# Fitting a nanobody to a charged face of TatD

How can a binder grip hydrophobic side chains that lie among charged ones? This site on a bacterial TatD related DNase mixes methionine, tyrosine, proline and isoleucine with lysine, arginine and acidic residues. Covering the nonpolar surface is favorable, but stripping water from a nearby charge is costly unless the binder supplies a partner.

Target sequence: MPIVLHAVYEAADIVCDLLEKYKVSRAHFHWFKGSDETMKRMMRNGYYISITPDVLHKEKIRKIVSYYPLEYMMVETDGPWEFQEDVITHPRMIREVLKEISSIKNISIDKVAKTIYENTSQFYLKG

Starting nanobody: EVQLVESGGGVVQPGGSLRLSCVASRIDFSKYAMAWYRQTPGNQRDWLATITSNGDTLYADSVKGRFTVSRDNAKNTVYLQMNSLRPEDTALYYCRDQNLGYWGQGTLVTVSS

Co-folded model of the target and the binder:
């Protein structure tokens, strides 16, 4: 059963405790800004994260992008928007986020965009 | 097109060591983060360690201090040095390209007395 979450900082660890206790394997963390320890835990569990415009300015988020598998990334703005709405309403900002992921991962922006679109489909349509 | 080939698996006694290798072809290996995962029957693949393109490393707590990931960009190879092996380390070990998402075929490690 997939779960979609808005859990940042310490709340992310609490959510991970619950997901592990109840053996929930499919989870998507919106606006993840957690610690290295939380990131390691989420990578072990195969959770999806969203990368926001913070990647343009915050070294912590850039570090997350450098370690986290692209296959489990999505993108969104800082607002509470769904991915497709973010692409329609904030196309320039989403493009900048994709461009920064492309730079960090050393993968073309087109490939990054395609992969992130496929990640969204994998999570929400395989359910 | 991209190919990752793991090797170095085998049977080893508890407390022993193994060194796994993963050779990448048809990619610019030096640009990408590489990782090791393992899988036991009936379970999903567990992330173990990642090494970034610039050599920074991150480890799952279950293997920290016992396993070391390293890379040799001239040989397009990522390594996993496994020390102090335990029966619960028995698994199929995979390398993975964290950037492009390719997986290797896996190499079997069996730890038994």
């Amino acid at each position: 059963m997939p779960i979609v979450l808005h859990a940042v900082y310490e709340a992310a660890d609490i959510v991970c405790d619950l997901l592990e206790k109840y053996k929930v394997s499919r989870a998507h963390f919106h606006w993840f800004k957690g610690s290295d320890e939380t990131m390691k835990r989420m990578m072990r569990n195969g959770y999806y994260i969203s990368i926001t415009p913070d990647v343009l300015h915050k070294e912590k988020i850039r570090k997350i992008v450098s370690y986290y598998p692209l296959e489990y990334m999505m993108v969104e703005t800082d607002g509470p928007w769904e991915f497709q709405e973010d692409v329609i309403t904030h196309p320039r900002m989403i493009r900048e986020v994709l461009k920064e992921i492309s730079s960090i991962k050393n993968i073309s922006i087109d490939k990054v965009a395609k992969t992130i679109y496929e990640n969204t489909s994998q999570f929400y349509l395989k359910g | 097109e991209v190919q990752l080939v793991e090797s170095g698996g085998g049977v080893v006694q508890p407390g022993g060591s193994l060194r796994l290798s993963c050779v990448a072809s048809r990619i610019d290996f030096s640009k990408y983060a590489m990782a090791w995962y393992r899988q036991t029957p009936g379970n999903q693949r567990d992330w173990l360690a990642t090494i970034t393109s610039n050599g920074d490393t991150l480890y799952a707590d279950s293997v920290k201090g016992r396993f070391t990931v390293s890379r040799d960009n001239a040989k397009n190879t990522v390594y996993l040095q496994m020390n102090s092996l335990r029966p619960e380390d028995t698994a199929l070990y995979y390398c993975r390209d964290q950037n492009l998402g390719y997986w290797g075929q896996g190499t079997l490690v069996t730890v038994s007395s």

All structures and binding effects here were inferred by computation, not observed. Numbering runs sequentially along each chain and follows no antibody scheme. Each mutant was made from the best design so far, the incumbent, and compared with it.

## 1. T52I and N99D

The predicted binding outlook for T52I with N99D was positive. In CDR2, Thr52 had packed against target Tyr67, and the larger Ile52 reached Ser66 too. In CDR3, Asp99 replaced Asn99's hydrogen bonds to target Lys105 with a salt bridge, still resting against Lys105 and Ile107. Either added packing or charge pairing could explain the gain, and both swaps were carried forward.

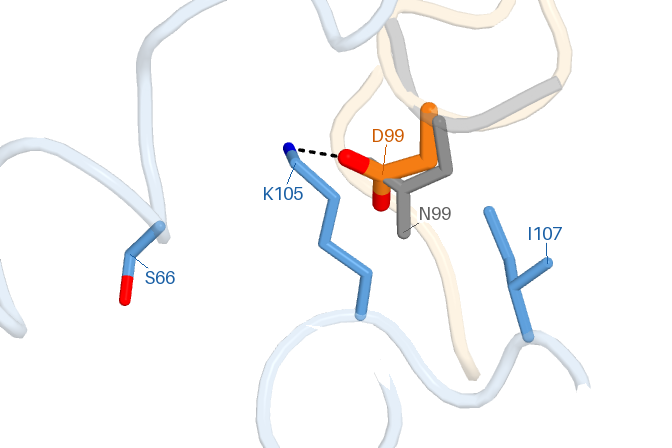
N99D near target Ser66, Lys105 and Ile107, with the old side chain gray, the new one orange and target residues blue. These views use one predicted model apiece and draw its polar contacts as dashes; the text goes by what most predictions agree on, which may be fewer bonds.

## 2. Y32N and I52L

Predicted affinity for the Y32N and I52L mutant fell steeply. Tyr32 in CDR1 had leaned on target Asn106 and hydrogen-bonded to its backbone, while binder Ile52 covered target Ser66 and Tyr67. The mutant could not be placed reliably, so asparagine's shorter reach and leucine's different branching were only possible causes.

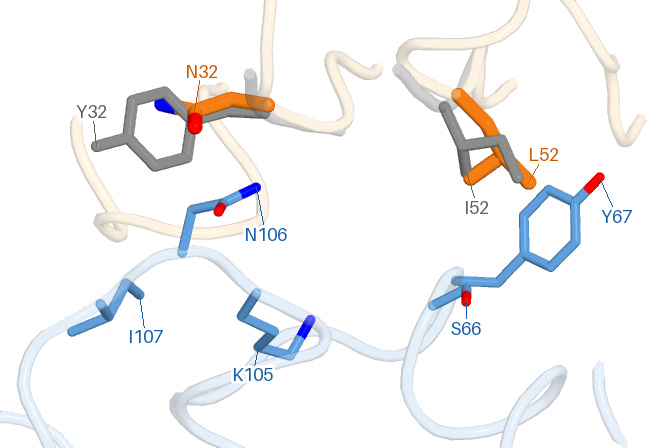
I52L and Y32N laid onto the earlier pose, near target Ser66, Tyr67 and Asn106.

## 3. D99G

When D99G was introduced, binding was predicted to weaken greatly. Glycine removed the side chain that had paired with target Lys105 and touched Ile107, and no dependable complex emerged. The lost salt bridge, a floppier CDR3, or both may have been responsible.

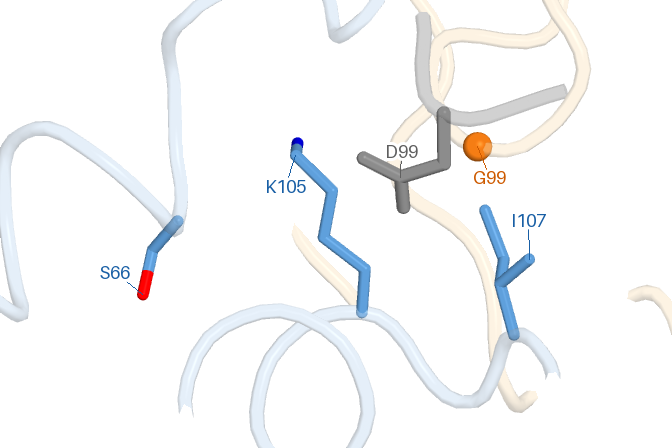
D99G laid onto the earlier pose, near target Ser66, Lys105 and Ile107.

## 4. D56S

Following D56S, the modelled complex was less stable. Asp56 in CDR2 had only grazed target Tyr67, yet the serine mutant had no convincing placement. So faint a contact did not explain the loss.

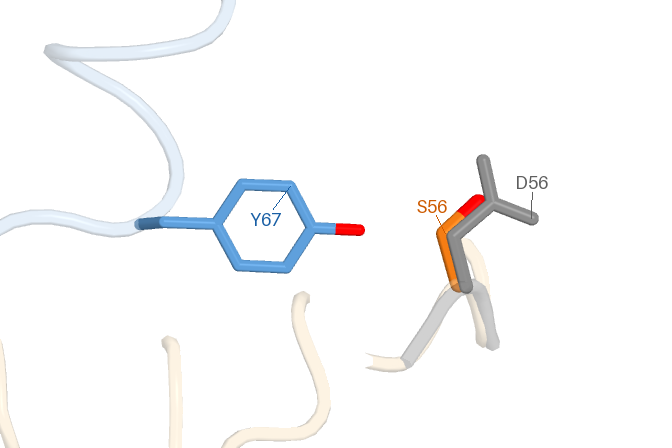
D56S beside target Tyr67.

## 5. L58V

Relative to the incumbent, L58V was predicted to strongly favor complex formation. Leu58 in CDR2 had lain against target Lys40 and Tyr67; the shorter Val58 met Lys40 and Arg44 as the nanobody shifted. Binder Tyr32, Ala33 and Ile52 gained packing with target Ile107, Pro69 and Met43, respectively. Target Asn106 lost its hydrogen bond to the backbone of binder Lys31 and its packing with Tyr32, and binder Trp47 left target Lys40.

The smaller side chain plausibly let the binder settle onto more hydrophobic surface. This mutant became the incumbent.

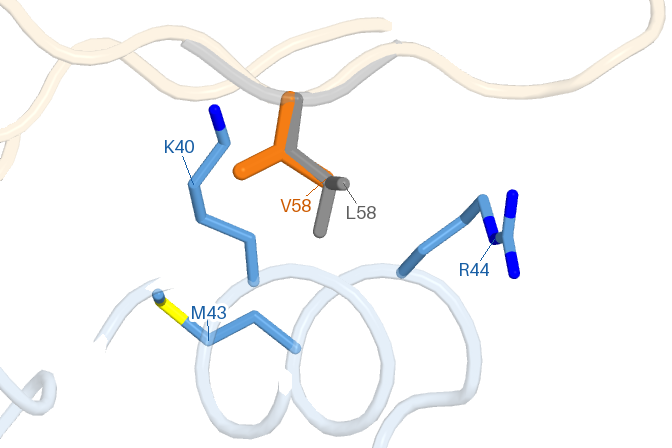
L58V near target Lys40, Met43 and Arg44, with the old binder laid onto the new pose.

## 6. V58Q

Per the model, binding after V58Q moved sharply downward. Binder Gln58 kept valine's contact with target Arg44 but lost the packing against Lys40. Binder Asp56 gained a salt bridge to that lysine and escaped the like charge of target Asp36. These better-looking electrostatics apparently could not replace a compact nonpolar fit.

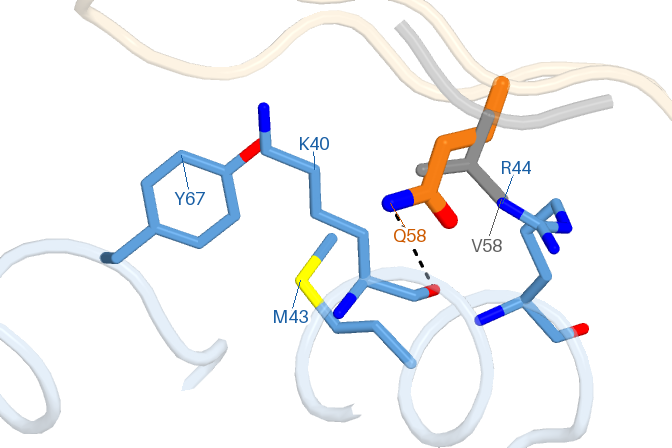
V58Q among target Lys40, Met43, Arg44 and Tyr67.

## 7. Y32I and D56E

The computed binding outlook for Y32I with D56E was strongly negative. Binder Tyr32 had hydrogen-bonded to the target backbone at Lys105 and Asn106, which an isoleucine side chain cannot do. Binder Asp56 had bonded to target Tyr67, and the longer glutamate may have overshot. With no trustworthy pose, neither explanation could be checked.

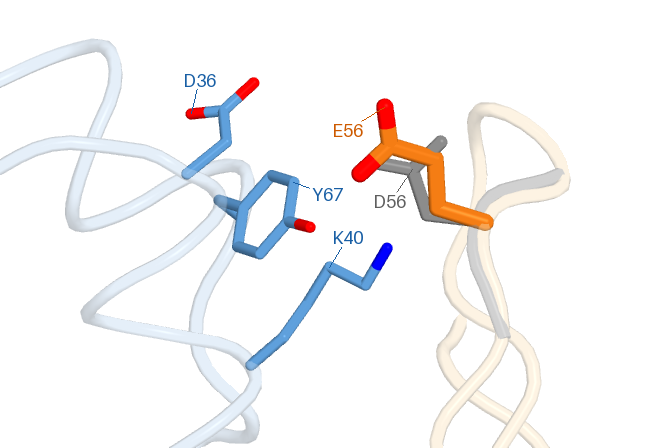
D56E laid onto the earlier pose, near target Asp36, Lys40 and Tyr67.

## 8. Y32S and L100T

Predicted affinity for the Y32S and L100T mutant dropped far below the incumbent's. Binder Tyr32 and Leu100, in CDR3, had both rested on target Ile107. The new arrangement was uncertain, but smaller, polar replacements would probably cover that hydrophobic side chain poorly.

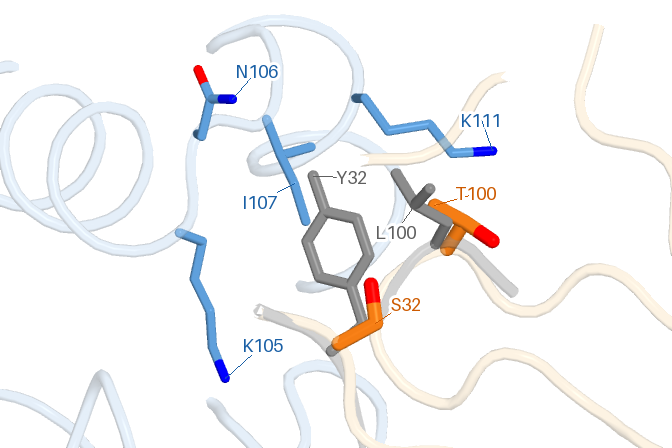
L100T and Y32S laid onto the earlier pose, near target Lys105, Asn106, Ile107 and Lys111.

## 9. D56G and R96K

With D56G and R96K introduced, binding was expected to weaken severely. Glycine removed the binder carboxylate that had met target Tyr67. Arg96 in CDR3 had formed a salt bridge with target Glu71; lysine kept the charge but lacked arginine's broad hydrogen-bonding tip. The complex was poorly defined, and either swap could have contributed.

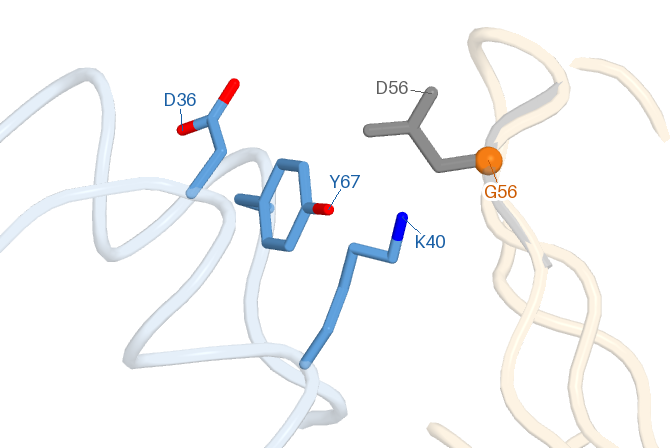
D56G laid onto the earlier pose, near target Asp36, Lys40 and Tyr67.

## 10. Y59D and Y102N

Following Y59D and Y102N, the predicted complex was much less stable. Tyr59 in CDR2 had only brushed target Arg44, and Tyr102 in CDR3 had no persistent target contact. The mutant nevertheless lacked a credible pose, a result the contacts left unexplained.

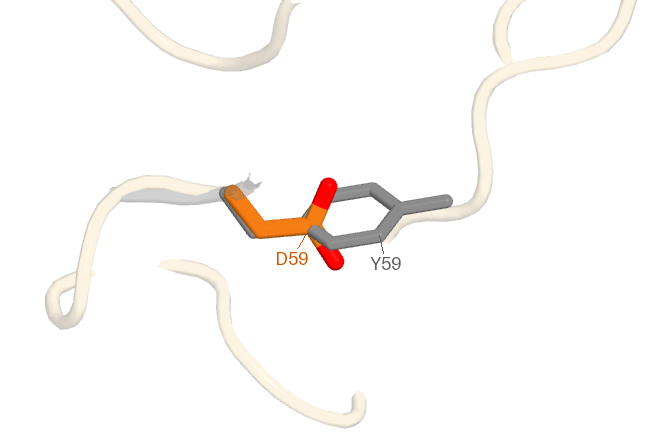
Y59D laid onto the earlier pose, with no target residue close enough to draw.

## 11. Y32D and I52F

Against the incumbent, Y32D with I52F seemed in the model to strongly disfavor complex formation. Aspartate could not donate a hydrogen bond to the target backbone as binder Tyr32 could. Phenylalanine may have crowded the space where binder Ile52 met target Met43 and Tyr67, though no reliable structure emerged to show it.

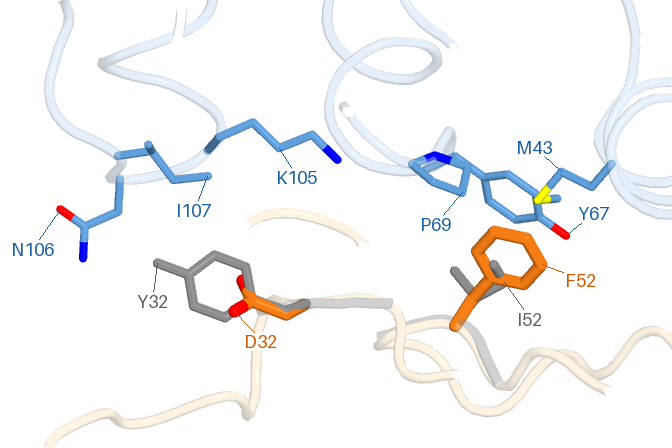
I52F and Y32D laid onto the earlier pose, near target Met43, Tyr67, Lys105 and Ile107.

## 12. Y32Q and L100F

Per the model, binding after Y32Q and L100F moved far downward. Both swaps altered binder side chains that had touched target Ile107, and the mutant's placement was unclear. Glutamine offered hydrogen bonding without a ring, while phenylalanine stayed hydrophobic but added bulk, so shape may have mattered at either position.

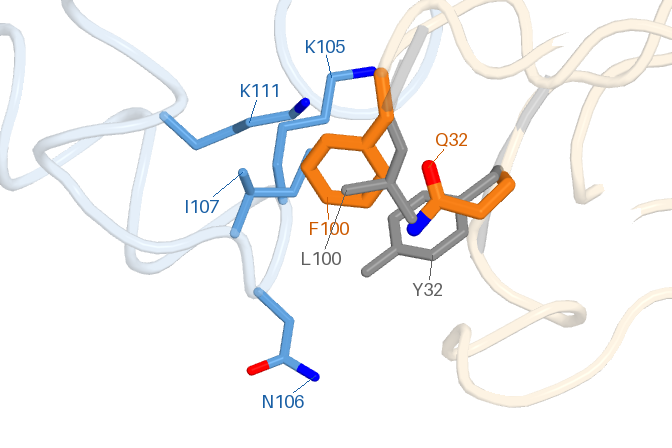
L100F and Y32Q laid onto the earlier pose, near target Lys105, Asn106, Ile107 and Lys111.

## 13. V58Q and D99M

The modelled binding outlook for V58Q with D99M was very poor. The nanobody adopted a different pose, with Gln58 against target Lys40 and Arg44 and hydrogen-bonded to the Lys40 backbone. Binder Met99 lost aspartate's salt bridge to target Lys105 and instead lay against Tyr48, Gln122 and Phe123, with a backbone hydrogen bond to target Ser25. Because V58Q had already fared badly alone, methionine's share was unknown.

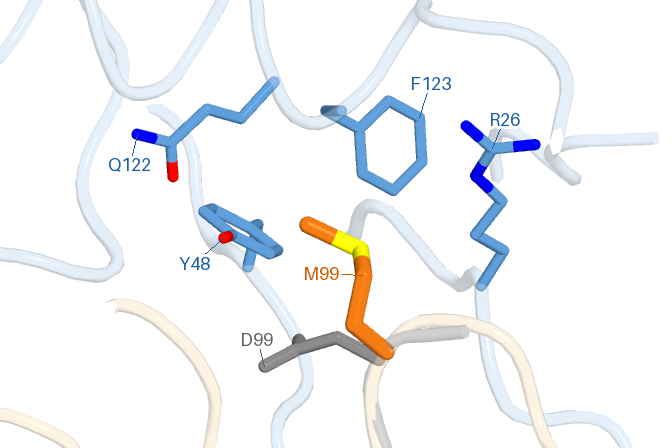
D99M near target Arg26, Tyr48, Gln122 and Phe123, with the old binder laid onto the new pose.

## 14. D56S

Predicted affinity for D56S, this time alongside Val58, went down sharply. In the shifted pose, binder Asp56 had packed against target Lys40 and Tyr67 and hydrogen-bonded to the latter. Serine again gave no firm placement. Aspartate's fuller role may explain why the penalty exceeded that in mutant 4.

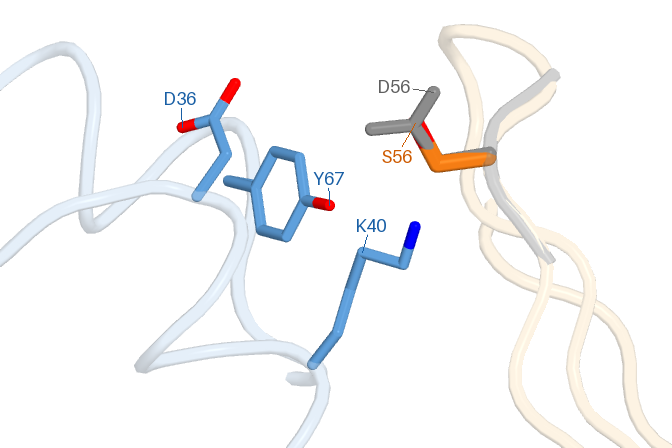
D56S laid onto the earlier pose, near target Asp36, Lys40 and Tyr67.

## 15. Y32F and L100G

When Y32F and L100G were introduced, computed binding weakened greatly. Binder Phe32 still touched target Ile107 but, lacking tyrosine's hydroxyl, lost the hydrogen bonds to the Lys105 and Asn106 backbone. Binder Gly100 kept its backbone hydrogen bond to target Lys111 but lost leucine's packing against Ile107. The polar and nonpolar losses could not be weighed separately.

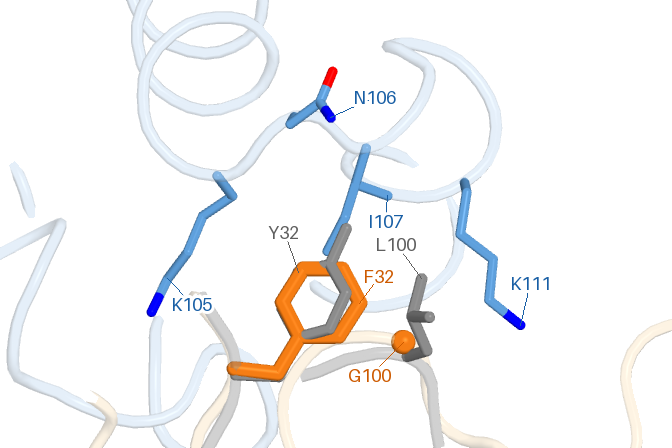
Y32F and L100G near target Lys105, Asn106, Ile107 and Lys111.

## 16. D56T and Y102K

Following D56T and Y102K, the modelled complex was far less stable, and its geometry was uncertain. Threonine may have failed to reproduce binder Asp56's bond to target Tyr67. Binder Tyr102 had no lasting target contact, but an indirect effect of lysine there remained possible.

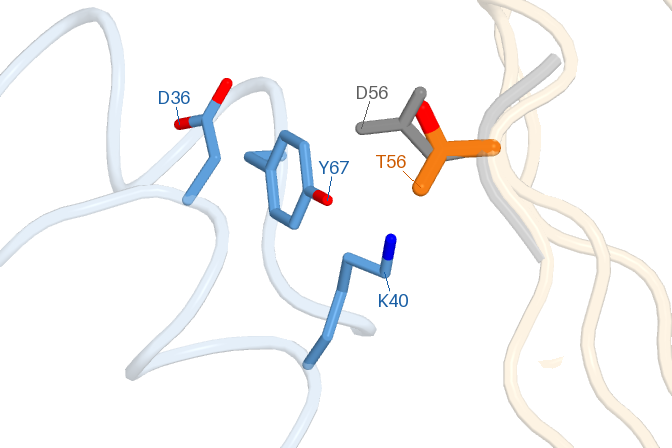
D56T laid onto the earlier pose, near target Asp36, Lys40 and Tyr67.

## 17. K31L and Y32H

Relative to the incumbent, K31L with Y32H was predicted to favor complex formation. In CDR1, Lys31 had skimmed target Lys105 and Asn106, and Leu31 made similarly light contacts that extended to Ser66 and Ile104. Binder His32 kept the packing against target Ile107 and the hydrogen bond to the Lys105 backbone, though not the one to Asn106.

Removing a positive charge near target Lys105 may have helped while histidine preserved a hydrogen-bonding ring, but neither swap was tested alone. Both were carried forward.

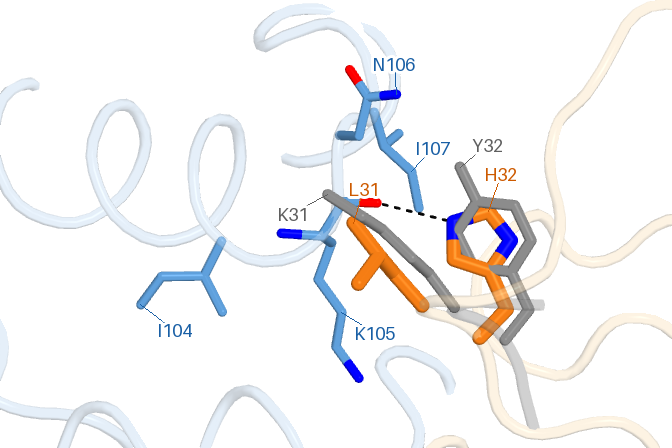
Y32H and K31L near target Ile104, Lys105, Asn106 and Ile107.

## 18. Y59I and D99N

Per the model, binding after Y59I and D99N moved steeply downward. Binder Asp99 had bonded to the backbone of target Leu70 and paired with Lys105, so restoring neutral asparagine forfeited a salt bridge. Binder Tyr59 had scarcely met target Arg44, but its swap could also have contributed. No convincing pose emerged.

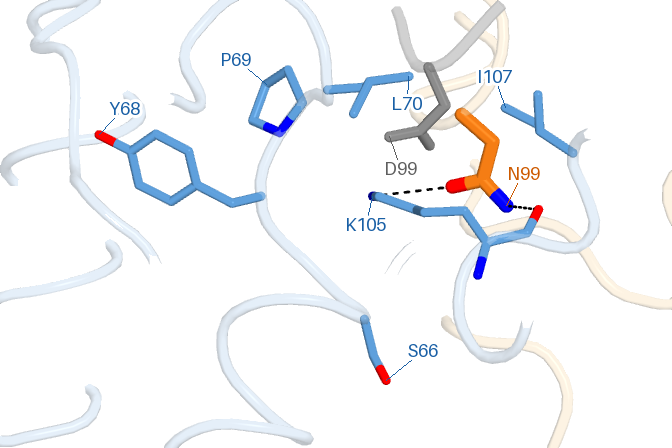
D99N near target Pro69, Leu70, Lys105 and Ile107.

## 19. T57D and D99F

The predicted binding outlook for T57D with D99F was strongly negative. Thr57 in CDR2 had only glanced off target Lys40, whereas phenylalanine replaced the binder's charged partner for target Lys105 with a bulky ring. That seemed the likelier cause, although the swaps were not separated and the complex was ill defined.

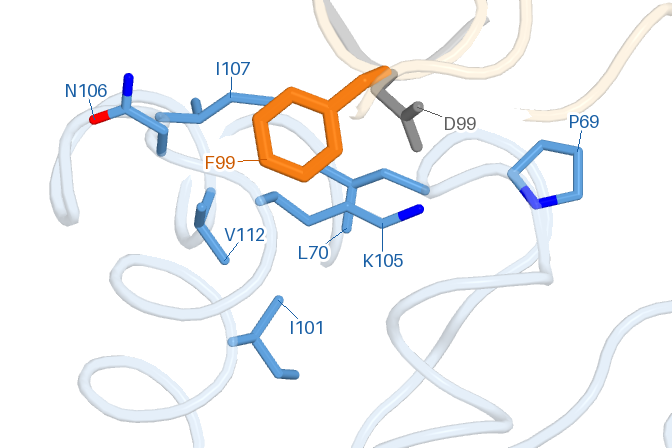
D99F laid onto the earlier pose, near target Leu70, Lys105 and Ile107.

## What this target wants from a binder

The best design was mutant 17, which carried K31L, Y32H, T52I, L58V and N99D. It had a confidently modelled interface and was predicted to bind far better than the starting nanobody.

Final sequence: EVQLVESGGGVVQPGGSLRLSCVASRIDFSLHAMAWYRQTPGNQRDWLATIISNGDTVYADSVKGRFTVSRDNAKNTVYLQMNSLRPEDTALYYCRDQDLGYWGQGTLVTVSS

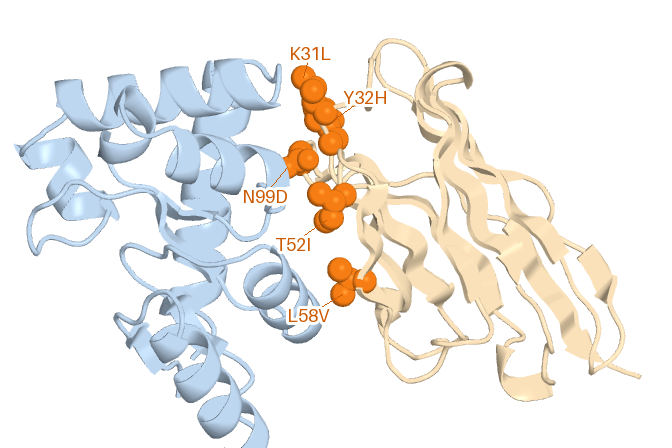
The whole final complex, with the target pale blue, the binder pale orange and side chains that differ from the start as orange spheres.

In CDR2, the predictions favored compact, branched hydrophobic residues: Val58 against target Lys40 and Arg44, the only gain traced to a single swap, and Ile52 against target Met43 and Tyr67. They also favored keeping binder Asp56 bonded to target Tyr67, despite the nearby charge of target Asp36.

In CDR3, they favored complementary charges, with Asp99 facing target Lys105 and Arg96 facing target Glu71, beside the unchanged binder Gln98 on target Pro69 and Glu71. Target Ile107 was covered by binder Leu100 and by position 32, where a ring able to hydrogen-bond seemed preferred. The evidence for binder positions 32, 52, 96 and 100 came only from paired swaps.

The predictions argued against leucine or glutamine at binder position 58, removing the charge at 99, and replacing Asp56. Mutants that replaced binder Tyr59 or Tyr102 also fared badly, so sparse target contact was no assurance that a residue could be changed freely.